Side-chain swaps in a minibinder against probable cyclic pyranopterin monophosphate synthase

The target is probable cyclic pyranopterin monophosphate synthase, with this sequence: MTDGEKDTAHHAADAAATEDLTHTTGEGEVQMVDVGGKPDSKRRAVATGRIRLRPSTVEAIRADDVDKGDVLATARIGAVQAVKHTWETIPMCHQIPITNVETDIDLADDTATLTVAVETTGTTGCEMEALQGVTTGLTVVWDMVKAAEKDEDGQYPEARIEDVRVVEKQKVRVDRD

The starting binder has this sequence: GKLNEKQIQKLEYKYQSKALDVMAATKLNDPKQIAEAEVKVAKIIEQFAKEAIAGGHPQAAKNFKLFVEFIAHDFFHF

Predicted complex (target, then binder):
């Protein structure tokens, strides 16, 4: 006789959640959960971070004067790709249905600040996806401008990715149709 | 004429940047914009291929097509 108690930690967490759902949905009778007509909530998360660069590098970005191409466009592409592929790189994150990704890059004198907003539908938040978009997008900026940021020894004395954080999480009810 | 290694790299950057600009300008929740962007990206790939082949770099044309098509598909369709 095989004992199915191998996953006591999962069992305890599942049991707690299952008992809530069971009490909500069951009662010795088939409780019809509303199906087919009610959408899940939309969820939105926003993350931000910045890369510190030489002022001359920031001006080259602003002027679209970087040999590898459009830094801001390329960073958006990398950010969106990282958001969509977060489930492949953060082992405990499951794949979720990403419905939108917005990016914004603000240039100051010696920084570029990337903000990534992610939307999904369902019961799971998307702040890890937003964080992955920020970190990857800023790494793309660094890669695009690395020739301008290297010193004579090939090191990066000024370049730093810093202040990466979640700045907003919200749940929004979706309209039907 | 024939393009040296520095010249073909510069050409690759130019056309890759054009493709990424089209992609970055596309709203990912708008199927009509995605379809229009896919057409524009395909034309950019064709334009690069013509110049790369004429410049003596047919392998660069093939590699660019594979790479840009992969990136565009991944960007638009997940």
């Amino acid at each position: 006789m095989t004992d199915g108690e191998k996953d006591t930690a999962h069992h305890a967490a599942d049991a707690a959640a299952t008992e809530d759902l069971t009490h909500t949905t069951g009662e010795g009778e088939v409780q019809m959960v509303d199906v087919g007509g009610k959408p899940d909530s939309k969820r939105r998360a926003v993350a931000t971070g910045r890369i510190r660069l030489r002022p001359s590098t920031v001006e080259a970005i602003r002027a679209d004067d970087v040999d590898k191409g459009d830094v801001l466009a390329t960073a958006r592409i990398g950010a969106v790709q990282a958001v969509k592929h977060t489930w492949e790189t953060i082992p405990m994150c499951h794949q979720i249905p990403i419905t939108n990704v917005e990016t914004d890059i603000d240039l100051a004198d010696d920084t570029a600040t990337l903000t990534v907003a992610v939307e999904t539908t369902g019961t799971t938040g998307c702040e890890m996806e937003a964080l992955q978009g920020v970190t990857t997008g800023l790494t793309v900026v660094w890669d695009m401008v690395k020739a301008a940021e290297k010193d004579e020894d090939g090191q990066y004395p000024e370049a730093r990715i810093e202040d990466v954080r979640v700045v907003e999480k919200q749940k929004v009810r979706v309209d039907r149709d | 004429g024939k393009l040296n290694e520095k010249q073909i790299q510069k050409l690759e950057y130019k056309y890759q940047s054009k493709a990424l600009d089209v992609m970055a300008a596309t709203k990912l929740n708008d199927p009509k914009q995605i379809a229009e962007a896919e057409v524009k990206v395909a034309k950019i790939i064709e334009q690069f291929a013509k110049e790369a082949i004429a410049g003596g770099h047919p392998q660069a044309a093939k590699n660019f097509k594979l790479f840009v098509e992969f990136i565009a598909h991944d960007f638009f369709h997940f």

All structures and binding effects described here are computed, and none has been measured.

Trial 1 puts asparagine in place of Tyr13, which sits in the binder's first helix and rests against the target's Lys68. Predicted affinity after the swap is essentially unchanged, so the starting design remains the baseline. Asn13 makes no lasting contact with the target, which suggests that the tyrosine's contact with the lysine is worth little.

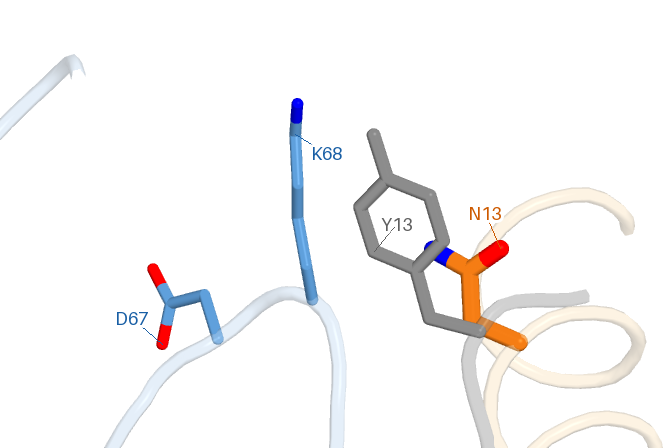
Asparagine in place of Tyr13, with the old side chain in gray, the new one in orange, and target residues Asp67 and Lys68 in blue. The close-ups each come from a single predicted structure, whose polar contacts are dashed; some don't hold up in repeat predictions, and the text doesn't count them.

Trial 2 makes two swaps in the first helix, tyrosine in place of Leu20 and tryptophan in place of Ala24. Leu20 lies against the target's Thr74 and Ile77, while Ala24 touches target Ala73 and hydrogen bonds through its backbone to target Arg76. This variant is one to drop, as it is predicted to bind worse. Its position on the target is too uncertain to read contacts from. Tryptophan may be too bulky for an alanine's space, but the two swaps cannot be judged separately.

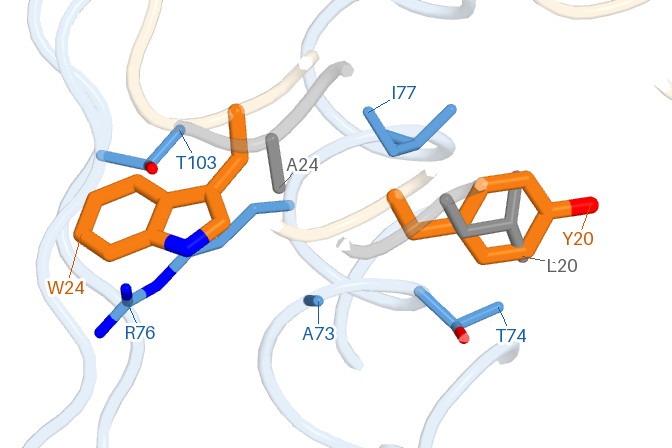
Tyrosine in place of Leu20 and tryptophan in place of Ala24, with target Ala73, Thr74, Arg76 and Ile77.

Trial 3 tries histidine in place of Tyr13, the neighbor of target Lys68. The modelled complex is likely no different in strength from the baseline's, and the tyrosine stays. No reliable pose emerges, so contacts cannot explain the result, though it agrees with the asparagine trial in suggesting a tolerant position.

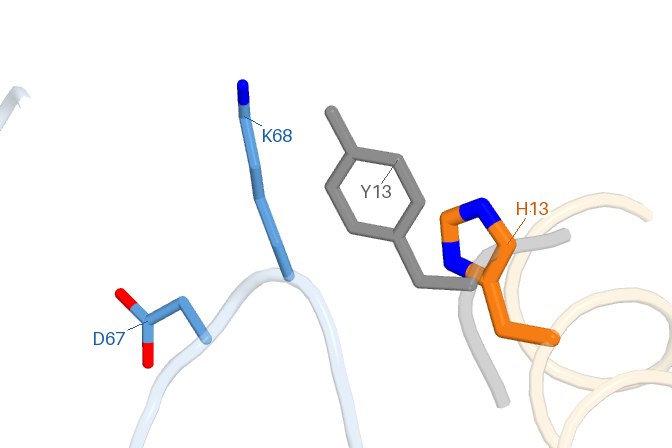
Histidine in place of Tyr13, with target Asp67 and Lys68.

Trial 4 puts glutamine in place of Ile71, a residue in the binder's third helix that only grazes the target's Ile77 and Gln81. Predicted affinity is reduced, and the isoleucine is retained. The variant cannot be placed on the target with confidence. One guess is that Ile71 helps maintain the binder's nonpolar face, a job that a polar amide would do less well.

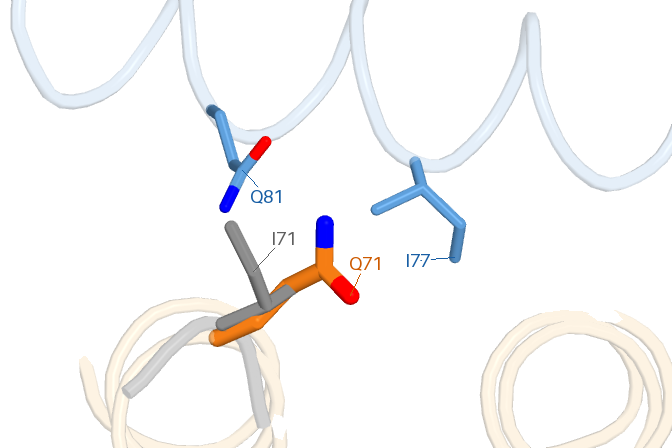
Glutamine in place of Ile71, with target Ile77 and Gln81.

Trial 5 puts phenylalanine in place of Leu20, which meets the target's Thr74 and Ile77. This variant is a keeper, predicted to bind far better, and it becomes the baseline. Phe20 touches the same residues, and the binder's Ala24 now also nestles against target Arg76. The broad ring probably covers this largely nonpolar stretch of target helix more fully than leucine does. An aromatic ring evidently fits here, so the loss in trial 2 may have come from the tryptophan, the tyrosine's hydroxyl, or both.

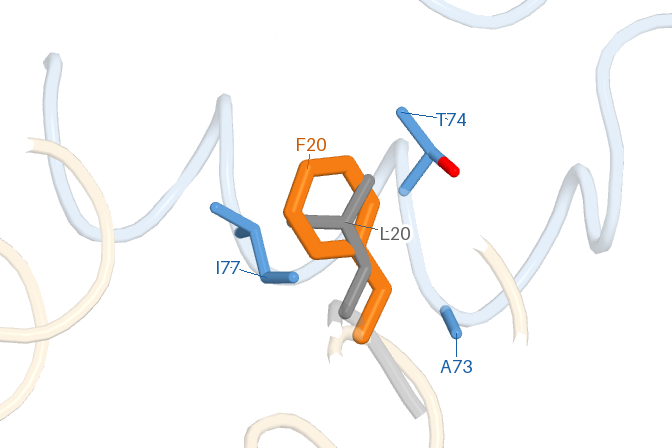
Phenylalanine in place of Leu20, with target Ala73, Thr74 and Ile77.

Trial 6 combines alanine in place of Asp21 with valine in place of Met23, both in the first helix. Asp21 sits against the target's Asp70, which is also negatively charged, and Met23 contacts target Ile77. The modelled complex is likely tighter than the baseline's, and both swaps carry forward.

Ala21 just brushes target Asp70 and Ala73, while Val23 keeps the contact with target Ile77. Elsewhere, binder Ala24 picks up target Ile77 and binder Phe75 picks up target Arg76. The binder's Leu28, Asn29 and Phe78 let go of the target's Val80, Asn100 and Thr99, respectively. Relief of charge repulsion is a plausible reason for the gain, but neither swap is tested alone.

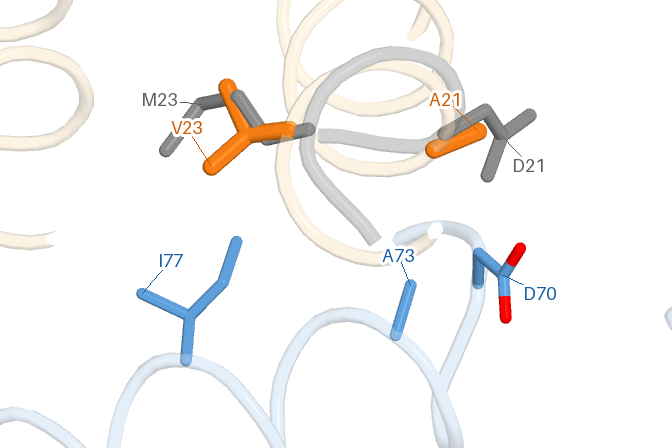
Alanine in place of Asp21 and valine in place of Met23, with the old binder laid onto the new pose beside target Asp70, Ala73 and Ile77.

Trial 7 puts glutamate in place of Phe75, whose ring extends from the third helix to the target's Arg76, Ile77 and Val80. Computed affinity is sharply reduced, so Phe75 stays. Glu75 still reaches target Ile77 and Val80, and the loop contacts shed in trial 6 return. However, binder Ala24 no longer presses on target Ile77, nor binder Asp74 on target His85. The likely cost is trading a large hydrophobic ring for a carboxylate, which must give up water to sit on a nonpolar patch.

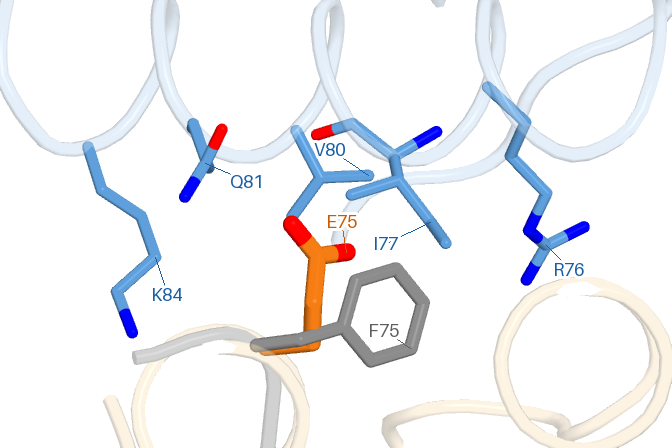
Glutamate in place of Phe75, with target Arg76, Ile77, Val80, Gln81 and Lys84.

Trial 8 pairs serine in place of Phe75 with leucine in place of Phe78. Phe75 covers target Arg76, Ile77 and Val80, and Phe78, at the binder's C terminus, leans on target Lys84 and Ile98. The variant is predicted to bind far worse and is dropped.

Ser75 hardly reaches target Ile77 and Val80, whereas Leu78 keeps the old partners and adds target Asn100. Binder Leu28 and Asn29 regain their contacts, but binder Ala24 loses its hydrogen bond to target Arg76 and its contact with target Ile77, and binder Asp74 eases away from target His85. Given trial 7, the missing ring at position 75 is the stronger suspect.

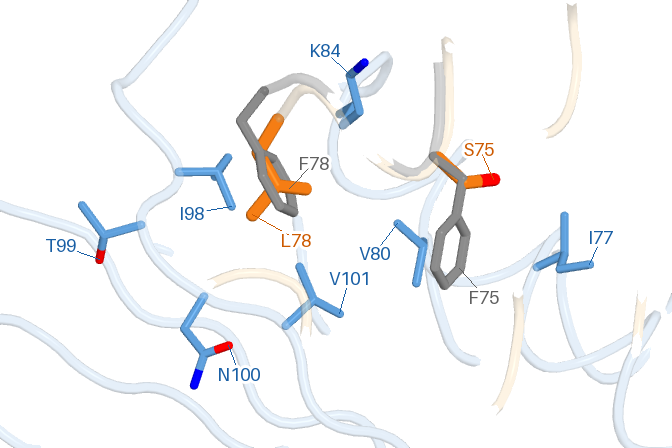
Serine in place of Phe75 and leucine in place of Phe78, with target Ile77, Val80, Lys84, Ile98 and Asn100.

Trial 9 puts threonine in place of Ala24, which touches target Ala73 and Ile77 and bonds through its backbone to target Arg76. The modelled complex is likely much looser than the baseline's, so alanine remains. Thr24 touches all of these residues, but the hydrogen bond is gone, as are the contacts of binder Val23 with target Ile77 and binder Phe75 with target Arg76. The space seems so snug that even a modestly larger side chain disturbs its neighbors.

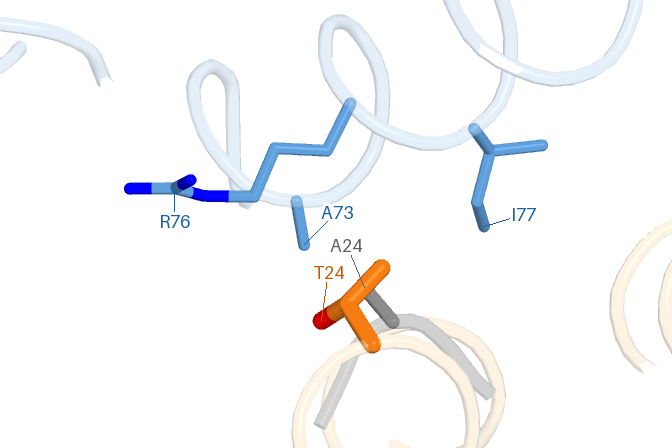
Threonine in place of Ala24, with target Ala73, Arg76 and Ile77.

Trial 10 puts asparagine in place of Asp74 in the third helix. The aspartate hydrogen bonds to target Gln81 and His85, rests against that histidine, and makes both a salt bridge and a backbone hydrogen bond to target Lys84. Predicted affinity is reduced, and the baseline stands. Asn74 retains only the backbone bond. Since the two side chains are nearly the same size, the charged carboxylate is probably what holds this polar network together.

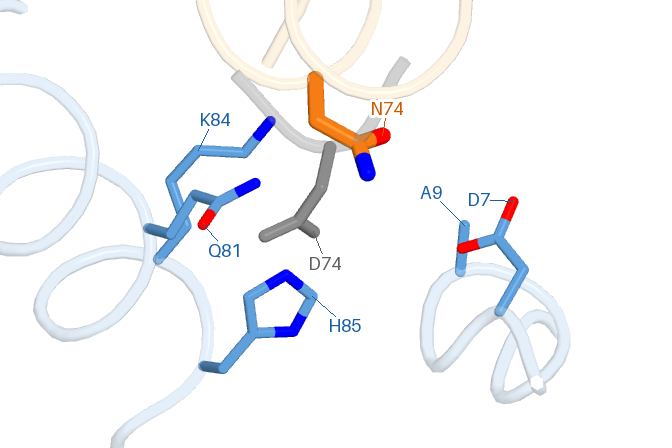
Asparagine in place of Asp74, with target residues including Gln81, Lys84 and His85.

Trial 11 introduces phenylalanine in place of Glu69 and tyrosine in place of His73, two third-helix residues with no consistent target contact. The variant brings no appreciable gain or loss in predicted binding and is not carried forward. Neither new ring engages the target, which probably explains the result. Binder Phe78 gains a contact with target Val80, and binder Asp74 stops resting against target His85, with no evident net effect.

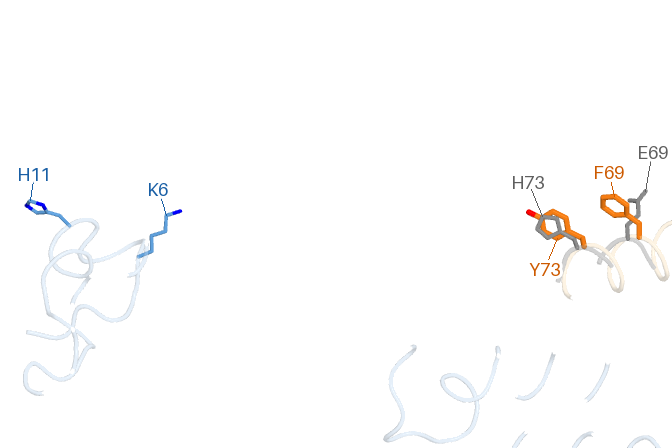
Phenylalanine in place of Glu69 and tyrosine in place of His73, with target Lys6 and His11.

Trial 12 puts glutamate in place of Leu66 and leucine in place of Phe78. Leu66, in the third helix, has no regular partner on the target, while Phe78 touches target Lys84 and Ile98. The modelled complex is likely about as tight as the baseline's, and neither swap is kept. Glu66 stays out of the interface, Leu78 keeps the old partners and adds target Thr99, and binder Asp74 again loses its close fit against target His85. Leucine appears adequate at position 78, which points further to Ser75 as the trouble in trial 8.

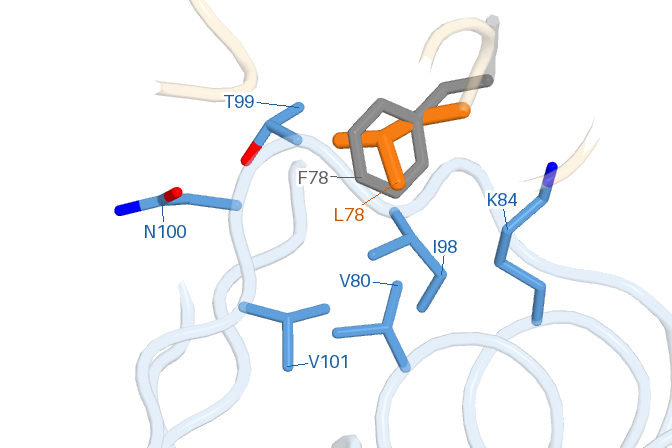
Leucine in place of Phe78, with target residues including Val80, Lys84, Ile98 and Thr99.

Trial 13 combines glutamate in place of Ala24 with alanine in place of Glu69. Ala24 sits among the target's Ala73, Arg76 and Ile77, and Glu69 makes no stable target contact. Predicted affinity is greatly reduced, so both swaps are discarded. There is no dependable pose to inspect. Crowding at position 24 would fit the threonine result, although this pair does not isolate it.

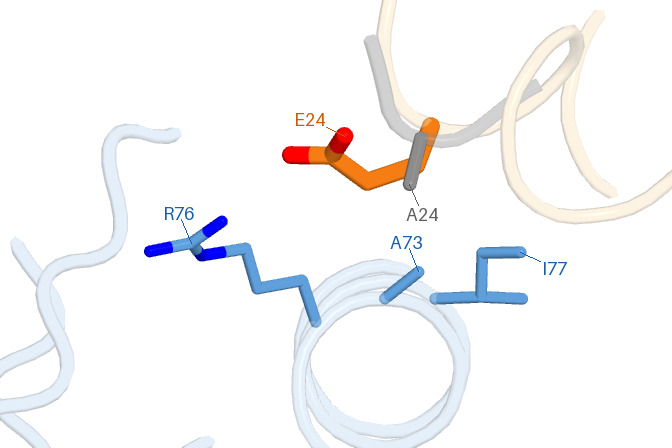
Glutamate in place of Ala24, with target Ala73, Arg76 and Ile77.

Trial 14 puts histidine in place of Ser17, a first-helix residue that hydrogen bonds to the backbone of target Asp70. This variant is one to drop, with far worse predicted binding. His17 hydrogen bonds to target Asp64 instead and lies against the target's Asp64, Gly69 and Asp70. Touching more of the loop does not help, perhaps because the short serine allows a close approach to the backbone that a ring prevents.

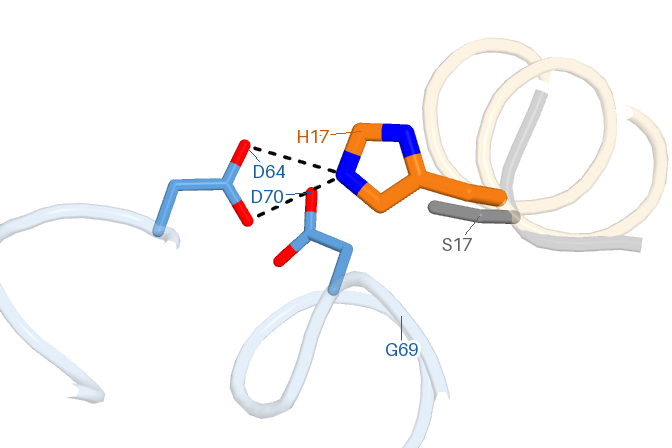
Histidine in place of Ser17, with target Asp64, Gly69 and Asp70.

Trial 15 puts arginine in place of Ala21, which only skims target Asp70 and Ala73. The modelled complex is likely tighter, and this design becomes the baseline. Arg21 forms salt bridges with the target's Asp64 and Asp70 and lies along the latter. A long, positively charged side chain appears to suit this acidic loop, where the starting design offered a negative charge.

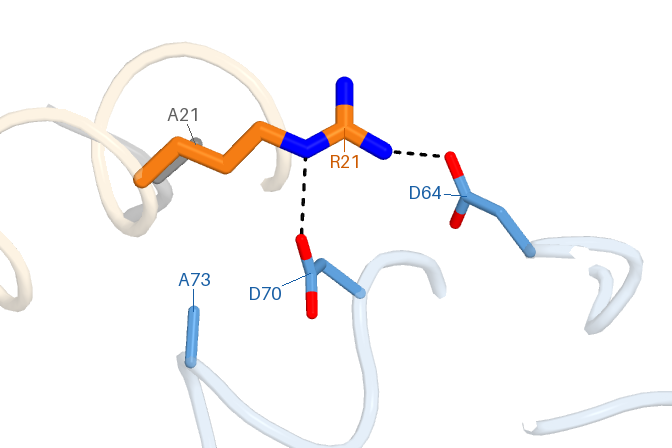
Arginine in place of Ala21, with target Asp64, Asp70 and Ala73.

Trial 16 puts serine in place of Val23 and leucine in place of Ala24. Val23 touches target Ile77, and Ala24 now fits against target Ala73, Arg76 and Ile77, with its backbone bonded to the arginine. Computed affinity falls steeply, leaving the baseline as it is.

Ser23 scarcely meets target Ile77, and Leu24 keeps its neighbors but loses the hydrogen bond. Binder Asn29 also loses a hydrogen bond to the backbone of target Thr99, while binder Ile71 and Phe75 part from target Ile77 and Arg76, respectively. Leucine may be propping the surfaces apart, though the serine could share the blame.

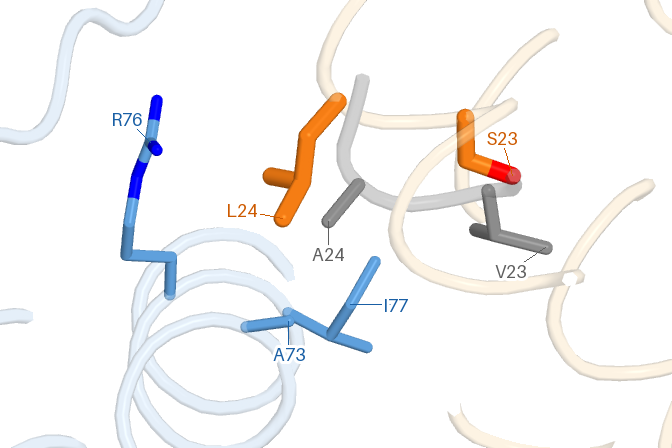
Serine in place of Val23 and leucine in place of Ala24, with target Ala73, Arg76 and Ile77.

Trial 17 tests isoleucine in place of Ala24 on its own, at the same spot between target Ala73, Arg76 and Ile77. The variant is expected to bind far worse and is dropped. Ile24 touches those residues without making the backbone hydrogen bond. Again binder Asn29 loses its bond to target Thr99, and binder Phe75 loses target Arg76. Since polar threonine and nonpolar isoleucine both fare badly, bulk is the likely problem, perhaps compounded by the poor fit of beta-branched residues in helices.

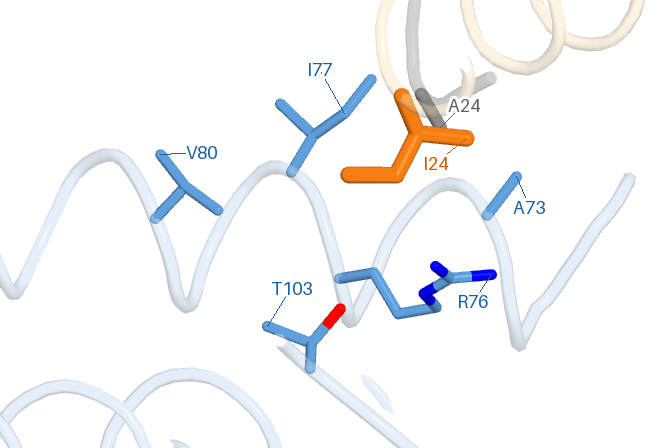
Isoleucine in place of Ala24, with target Ala73, Arg76, Ile77, Val80 and Thr103.

Trial 18 puts histidine in place of Arg21, the salt-bridge partner of target Asp64 and Asp70. The modelled complex is likely looser than the baseline's, so arginine stays. His21 hydrogen bonds to target Asp70 but forms no salt bridge, and binder Asp74 no longer rests against target His85. Histidine is shorter and mostly uncharged at neutral pH, which probably makes it a weaker partner for the aspartates.

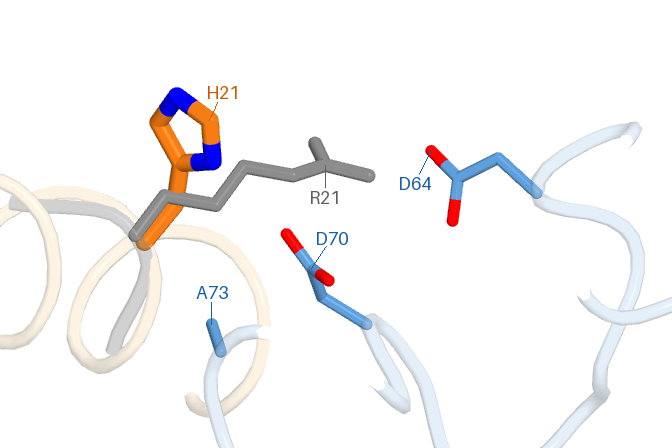
Histidine in place of Arg21, with target Asp64, Asp70 and Ala73.

The best design overall is the one from trial 15, which is predicted to bind far better than the start and has a confidently modelled interface. It carries phenylalanine in place of Leu20, arginine in place of Asp21 and valine in place of Met23.

Its sequence is: GKLNEKQIQKLEYKYQSKAFRVVAATKLNDPKQIAEAEVKVAKIIEQFAKEAIAGGHPQAAKNFKLFVEFIAHDFFHF

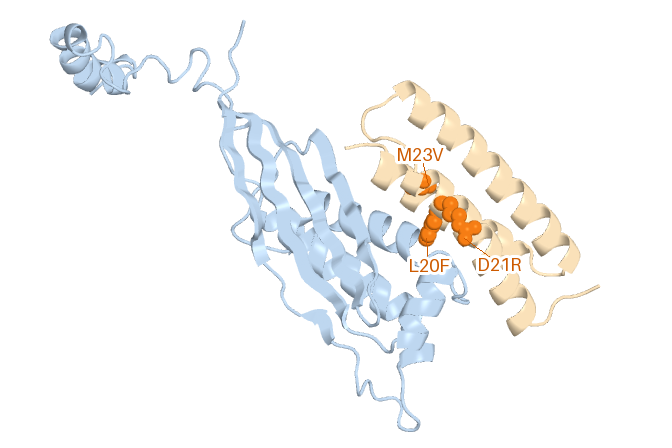
The whole final complex, with the target in pale blue, the binder in pale orange, and the side chains that differ from the start as orange spheres.

For this target, the predictions favor a hydrophobic center with matched charges on either side. Binder Phe20 and Phe75 supply large nonpolar rings around target Ile77, supported by binder Val23 and Ile71. On one side, binder position 21 does best with a long, positive side chain facing target Asp64 and Asp70. On the other, position 74 does best with a carboxylate facing target Gln81, Lys84 and His85. Small residues are favored where the binder bonds through or to a backbone at positions 24 and 17, namely alanine and serine.

The predictions argue against added bulk at binder positions 17 and 24, polar replacements at 71 and 75, and loss of the matching charge at 21 or 74. Positions 13, 66, 69, 73 and 78 appear more forgiving, but none of the swaps tried there improves predicted binding.